# Side-chain chemistry in a minibinder for a Xanthomonas fragariae DUF2220 protein

How does a binder hold a surface that offers mostly small side chains, with charged groups scattered among them? Alanine and proline give it little to wrap around, while an aspartate or glutamate is costly to bury without a polar partner. That is the problem posed by our site on the DUF2220 domain-containing protein of Xanthomonas fragariae. The structures and outcomes that follow are all model predictions, and none has been tested experimentally.

Target sequence: LAKLRGIAGPRSFASLSGLRAAPDRVRLRLLDPALRQHVGGLEDITAPIAQIAALHLPARRVLIVENHETGLACEALPGTVVLMARGYAIEYVRSIDWLRALPLYYWGDIDTHGLAILHRLRTYAPPTVAVLMDQATLEATPRSLWGHECEQHPEQRLDALNDEEQCLYAGLRSGRFGPSPRLEQERIAWDYAWPCIQAALAD

Starting minibinder, 78 residues: MEYLAEALEFALRILEELSGDTSGFSEAAQRKMRRVKREMIRKAERYLRRYEAQRRRLGRPDPEFVREIRAALREFRR

Modelled complex:
């Protein structure tokens, strides 16, 4: 019974279970110990969107990171919740009112899709603040560690980007930084990244 | 009042981290970190002004603490 409804098995189970992907689960880390008392002392929670939406946390800000390993590397920060969300799955933020009511900070990969996700977040959660998604961060990492973006985002302009972000976006598309570059967030040196994250979140 | 004191403590810890040796970073990264440090000092100064105003409003000024924090922020400026 559990195999028919829960854990992904062969495609026949997905067909039998109602023909949709399982409801998205949200993973949060509570970086402030004071917040954990509101969830039984738990630091790291994974639960269905509806259960996360029902939480009553006196958080002061949310840091959204794309990479799971990066989210686990974050250290203690007052009032801070880390949300780990890959790619366009970030759309569930639209349905979680308490997240949208807080200052949101987004850290995605430096590539055209990462900036498109930032743009998308700002259409329903302004003003989301980008962290470590700037040209200085791209240039801080040796080019030997850069990857390749397989298929760039098709839009030429992303209207919710600020001037610096739009300049970076255009540069990524035009080949100014080489052909189709991608800087994955886990490639950024942590002793550069972590102080910059903390300073950005100290608002 | 707790939030402002906590925010000041947090800001000072961040400034200590930003004041570390950056000689191993690219020139662009060093410039960014200096900018981030300046912005963090400005944020800390705002927190301090709000803390001072709040203490005064409550009739419990703490001028020695304010002077100490202000001196620490001046030291970070270089």
């Amino acid at each position: 019974l559990a195999k028919l409804r829960g854990i992904a098995g062969p495609r026949s189970f997905a067909s039998l279970s109602g023909l949709r992907a399982a409801p998205d689960r949200v993973r949060l880390r509570l970086l402030d110990p004071a917040l954990r008392q509101h969830v039984g002392g738990l630091e790291d929670i994974t639960a269905p969107i509806a259960q996360i939406a029902a939480l009553h946390l006196p958080a002061r800000r949310v840091l959204i990171v794309e990479n799971h390993e990066t989210g686990l590397a974050c250290e203690a920060l007052p009032g801070t919740v880390v949300l780990m969300a890959r790619g366009y799955a970030i759309e569930y933020v639209r349905s979680i009112d308490w997240l949208r009511a807080l200052p949101l900070y987004y850290w995605g990969d430096i590539d055209t899709h990462g900036l498109a996700i930032l743009h998308r977040l700002r259409t329903y959660a302004p003003p989301t603040v980008a962290v470590l998604m700037d040209q200085a961060t791209l240039e801080a990492t040796p080019r030997s560690l850069w990857g390749h973006e397989c298929e760039q985002h098709p839009e030429q302009r992303l209207d919710a980007l600020n001037d610096e972000e739009q300049c970076l976006y255009a540069g990524l598309r035009s080949g100014r930084f080489g052909p189709s570059p991608r800087l994955e967030q886990e490639r950024i040196a942590w002793d550069y990244a972590w102080p910059c994250i903390q300073a950005a979140l100290a608002d | 009042m707790e939030y402002l004191a906590e925010a000041l403590e947090f800001a000072l810890r961040i400034l200590e981290e930003l004041s570390g040796d950056t000689s191993g970073f690219s020139e662009a990264a060093q410039r960014k970190m200096r900018r981030v440090k300046r912005e963090m000092i400005r944020k800390a100064e705002r927190y301090l002004r709000r803390y001072e105003a709040q203490r005064r409003r409550l009739g419990r000024p703490d001028p020695e603490f304010v002077r100490e924090i202000r001196a620490a922020l001046r030291e970070f400026r270089r």

The binder meets the target through two helices and the loop between them. Its first helix runs past the target's R60, P78, P195 and Q198. Its second crosses the target's D134 and Y192 and continues to the end of that chain at D203. We compare each variant with the baseline, the best design so far.

## S to P at position 26, K to W at position 43

Might the variant carrying P26 and W43 be expected to bind more poorly? Yes, far poorer binding is predicted.

In the baseline, the binder's loop residue S26 only grazes the target's E139 and A140. Binder K43, on the second helix, hydrogen-bonds to the backbone of target A199 and A202 and forms a salt bridge with D203. The variant cannot be placed reliably on the target. Tryptophan lacks the charged amine for those bonds, and proline restricts the loop, so either could be responsible.

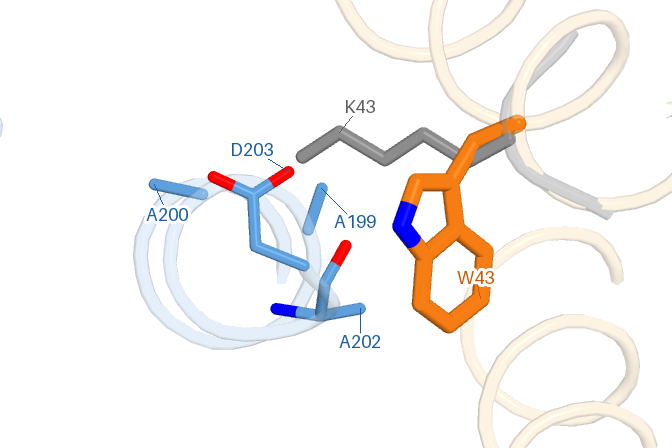
K to W at binder position 43, overlaid on the baseline pose near target A199, A202 and D203, with the old side chain gray, the new one orange and target residues blue. In every panel, a dashed line is a polar contact in that particular model; the text counts only contacts that most of the models share.

## S to P at position 26, K to M at position 32

Would a variant with P26 and M32 be preferred for engaging the target? No, the baseline is predicted to bind far better.

Binder K32, on the second helix, lies against the target's A136 and Y192, pairs its charge with D134 and hydrogen-bonds to T137. Methionine offers a similar reach without the amine, and no dependable complex emerges. Losing those polar bonds is a plausible cause, but P26 is present again and could account for both results.

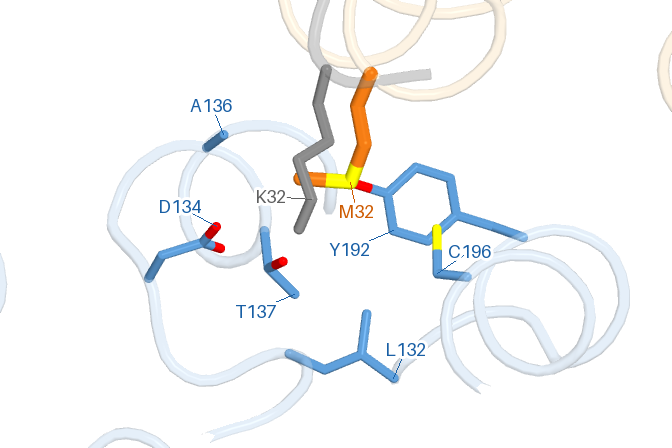
K to M at binder position 32, beside target D134, A136, T137 and Y192.

## E to Q at position 6, E to W at position 17, M to I at position 33

Would the variant with Q6, W17 and I33 hold the target more tightly or more loosely than the baseline does? It is predicted to bind much more weakly.

On the binder's first helix, E6 forms a salt bridge with target R60, though it also sits near the like-charged D32. Binder E17 rests on target P195 and hydrogen-bonds to Q198, while the second helix's M33 touches target Y192. With a salt bridge forfeited, a large ring added and a flexible chain made branched, the variant's position is uncertain. We cannot single out a cause.

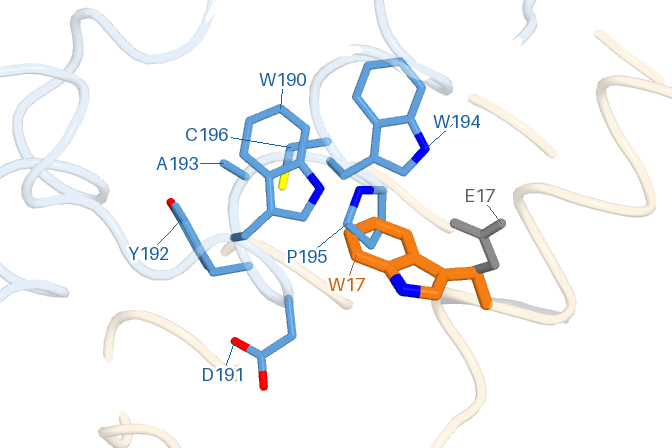
E to W at binder position 17, overlaid on the baseline pose near target W194, P195 and C196.

## E to Q at position 17

Is glutamine alone at position 17 worth having? Probably, yes: a gain in binding is predicted.

Binder Q17 keeps both the contact with target P195 and the hydrogen bond to Q198. A neutral amide may be cheaper than a carboxylate to shield from water beside a proline ring. Elsewhere, binder F10 gains contact with target Q198, and binder K43 loses its salt bridge to target D203. Q17 enters the baseline.

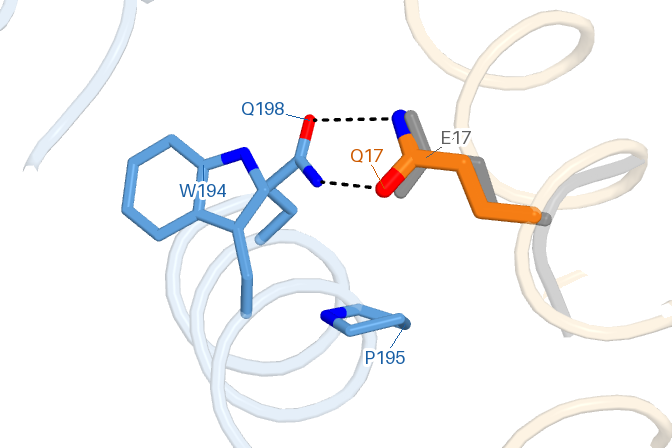
E to Q at binder position 17, with target W194, P195 and Q198.

## Y to L at position 3, L to Q at position 18

How does binding shift, if at all, with L3 and Q18? The prediction shifts sharply downward.

Both positions lie on the binder's first helix, where Y3 leans on target R60 and L18 on target P195. The variant has no convincing binding mode. Leucine cannot offer arginine an aromatic face, and glutamine is a more polar neighbor for proline. Either loss may matter.

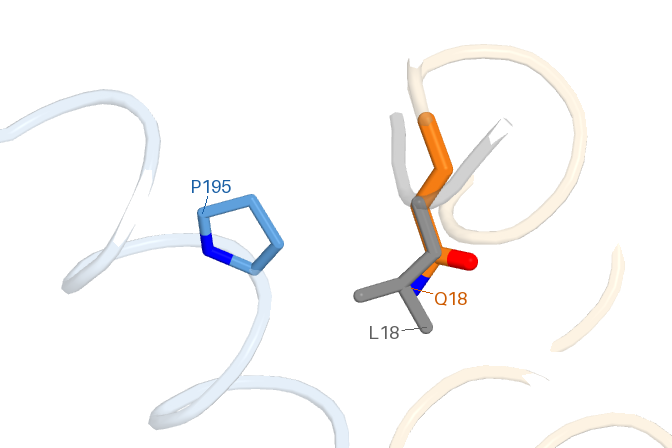
L to Q at binder position 18, overlaid on the baseline pose beside target P195.

## F to A at position 25

Should we expect alanine at position 25 to boost binding? No, expect a decline.

From the binder's loop, F25 lies against the target's D191 and Y192, whereas A25 makes no lasting contact. Binder E6 also ceases to crowd target D32, but any relief is evidently insufficient. This single substitution suggests that the loop needs a large side chain to reach the target.

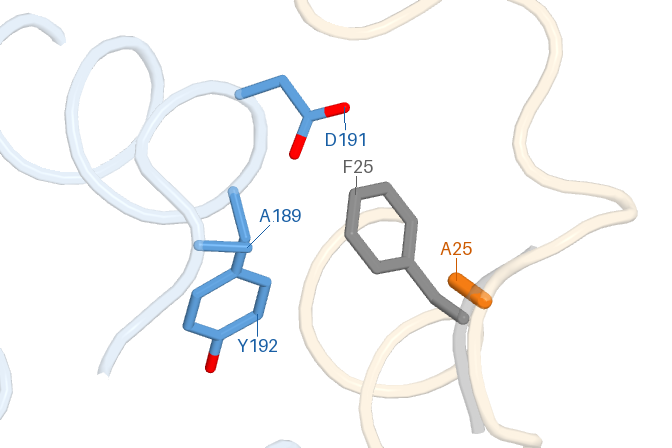
F to A at binder position 25, near target A189, D191 and Y192.

## F to R at position 10, G to A at position 20

Might the variant with R10 and A20 be expected to bind more poorly? No, it is predicted to bind better.

Binder F10, on the first helix, touches target L77, P78, Q198 and A202, while R10 retains only P78. Binder E6 loses its contacts with target R60 and P78, along with its unfavorable approach to D32. Position 20, in the binder's loop, makes no consistent contact before or after. The contacts do not readily explain the gain. Arginine may suit a partly exposed position, or alanine may steady the loop, and both are carried forward.

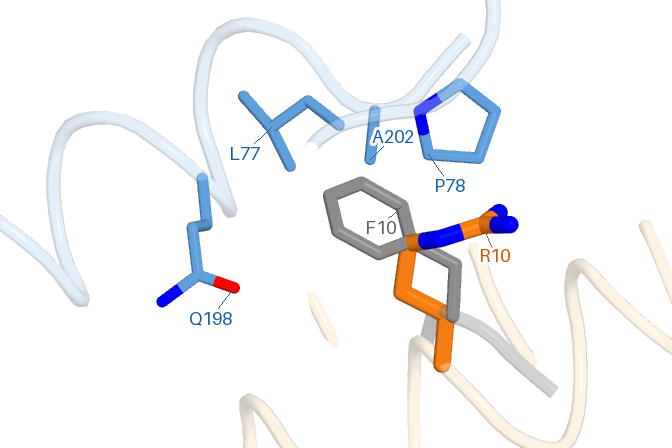
F to R at binder position 10, with target L77, P78, Q198 and A202.

## Q to K at position 17, M to F at position 40

Would the K17 and F40 variant be preferred over this baseline? No, its predicted binding is far weaker.

Binder K17 preserves the contacts with target P195 and Q198 and adds a salt bridge to E75. On the binder's second helix, F40 meets target A199 and A202 just as methionine does, while binder A28 loses touch with target E139. The contacts alone do not explain so large a fall. A rigid ring may fit the two alanines poorly, although the lysine could also contribute.

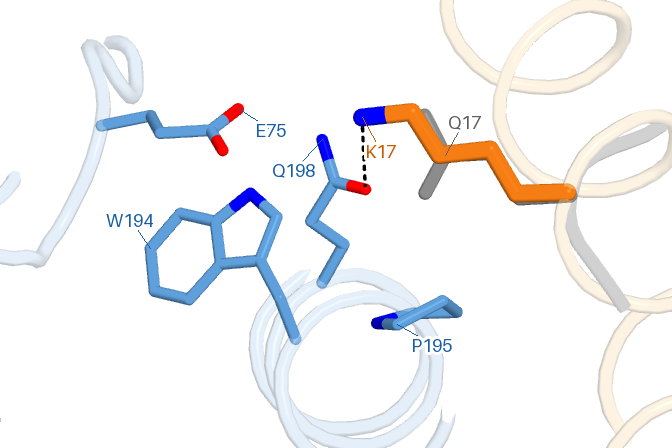
Q to K at binder position 17, with target E75, P195 and Q198.

## M to Y at position 40

Would the variant with tyrosine at position 40 bind the target better or worse? Far worse than the baseline, in the model.

Binder Y40 still touches target A199 and A202, but the nearby binder K43 no longer packs against A202. Methionine can bend to follow a shallow surface, whereas a ring may hold the helix away from it. That reading also fits the F40 variant.

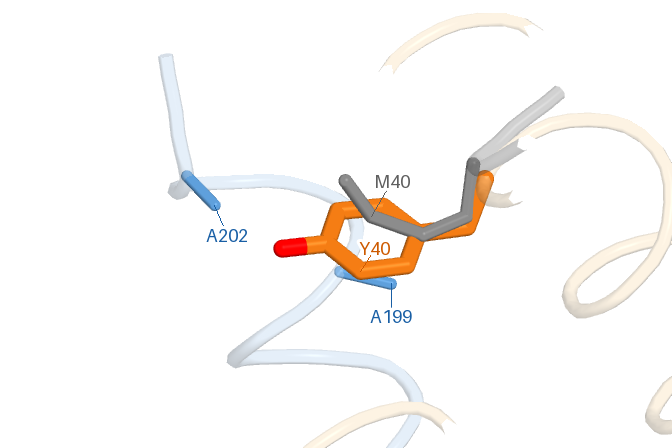
M to Y at binder position 40, against target A199 and A202.

## A to S at position 28

Is serine at position 28 worth having? Not for binding, where essentially no change is expected.

Early in the binder's second helix, alanine and serine both simply touch target E139. The added hydroxyl forms no hydrogen bond to the target here, which is consistent with the outcome. The baseline keeps A28.

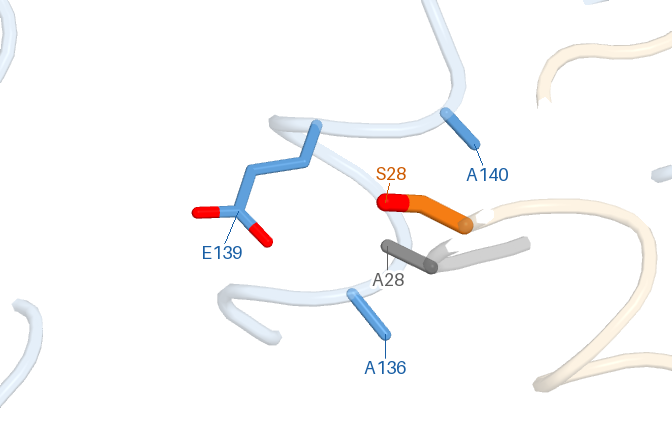
A to S at binder position 28, near target A136, E139 and A140.

## F to Y at position 25, A to S at position 28, M to L at position 33

Which way does binding move, if at all, with Y25, S28 and L33 together? It is predicted to shift upward.

Binder Y25 stays on target Y192 but leaves D191, and binder L33 takes over methionine's contact with Y192. Binder A29 no longer touches that ring. This time binder S28 does hydrogen-bond to target E139. Since serine alone makes no difference, the gain presumably needs at least one of the other substitutions, perhaps through a reseating around Y192. All three join the baseline.

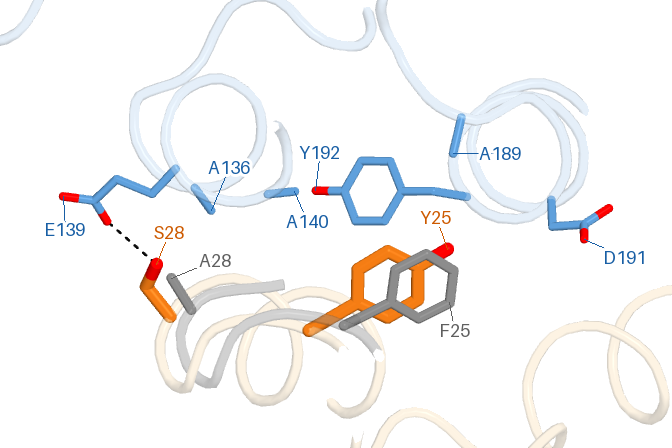
F to Y at binder position 25 and A to S at position 28, with target E139, D191 and Y192.

## K to I at position 43

Should we expect isoleucine at position 43 to strengthen binding? No, a steep decline is predicted.

Binder K43 packs against target A202 and hydrogen-bonds to the backbone of A199 and A202. Isoleucine's side chain can donate no hydrogen bond, and the complex is no longer modelled with confidence. Because the baseline already lacks the salt bridge to target D203, the backbone bonds are the likely loss, as they may also be with W43.

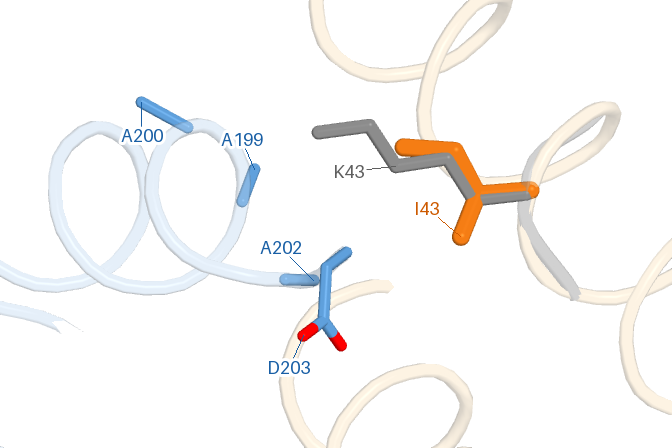
K to I at binder position 43, overlaid on the baseline pose near target A199, A202 and D203.

## K to I at position 32

Might the I32 variant be expected to bind more poorly? Yes, much poorer binding is expected.

Binder I32 keeps the nonpolar contacts with target A136 and Y192 but loses the salt bridge to D134 and the hydrogen bond to T137. Binder R35 picks up D134, while binder S26 and S28 trade their hydrogen bonds to target E139 for contacts with A140. This rearrangement does not compensate. The lysine's amine appears important, which fits the M32 variant too.

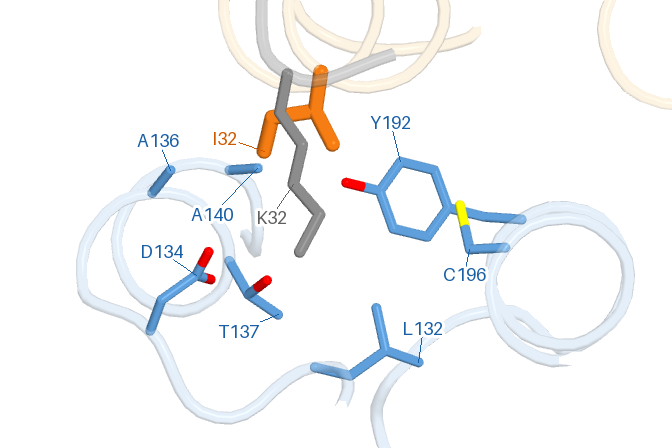
K to I at binder position 32, with target D134, A136, T137 and Y192.

## Q to R at position 17, R to M at position 46

Would R17 with M46 be preferred for engaging the target? No, the baseline has the better predicted binding.

Like lysine, binder R17 keeps target P195 and Q198 and adds a salt bridge to E75. Position 46, on the binder's second helix, only brushes target D203 with either side chain. The new ion pair may not repay the cost of shedding water, or losing a positive charge near D203 may hurt. The pairing leaves this open.

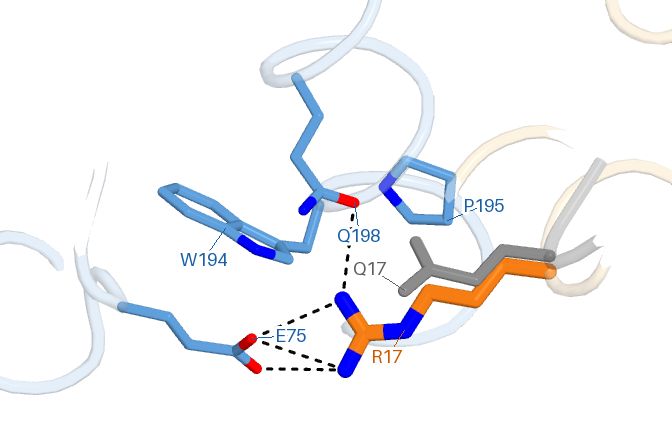
Q to R at binder position 17, with target E75, P195 and Q198.

## R to M at position 10, L to K at position 18

Would the variant with M10 and K18 bind better or worse? Far worse, according to the prediction.

In the baseline, binder R10 touches target P78 and binder L18 touches target P195. The variant finds no reliable placement. As with Q18, a polar group replaces leucine beside the proline, which casts suspicion on position 18, although neither substitution there is made alone.

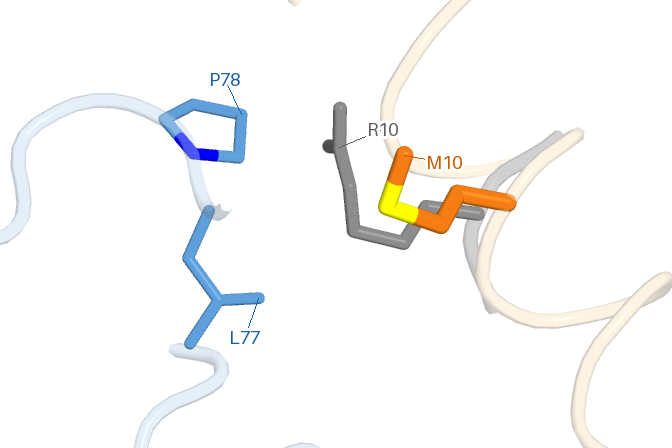
R to M at binder position 10, overlaid on the baseline pose near target L77 and P78.

## What this target wants from a binder

The best design carries R10, Q17, A20, Y25, S28 and L33. Its interface is modelled with confidence, and it is predicted to bind far better than the starting design.

Final sequence: MEYLAEALERALRILEQLSADTSGYSESAQRKLRRVKREMIRKAERYLRRYEAQRRRLGRPDPEFVREIRAALREFRR

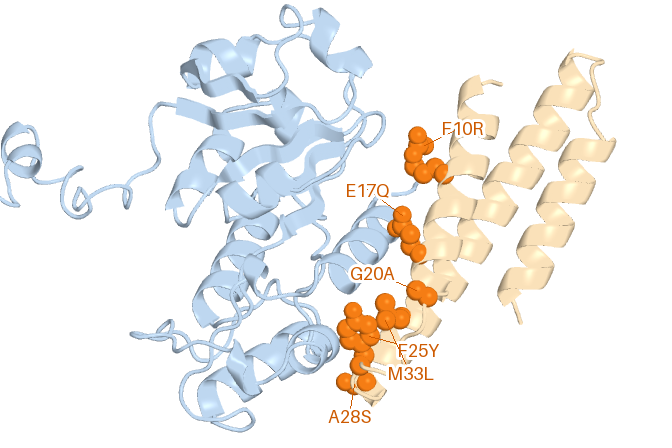
The final complex, with the target pale blue, the binder pale orange and the side chains that differ from the start shown as orange spheres.

The predictions favor lysines at binder positions 32 and 43, the first bonding to target D134 and T137 and the second to the backbone of A199 and A202. They favor flexible methionine at binder position 40, an aromatic ring at position 25 against target Y192, and neutral glutamine at position 17 beside target P195 and Q198. Leucine at binder position 18 seems worth keeping, on less direct evidence. The binder's R10, A20, Y25, S28 and L33 earn their places only in combinations.

The predictions argue against nonpolar replacements for either lysine, rings at position 40 and trimming position 25 to alanine. Proline at position 26 and positive charges at position 17 remain suspect, though neither is examined alone. On this surface, the favored designs pair close nonpolar packing with well-placed polar groups, and an extra salt bridge is no guarantee of better predicted binding.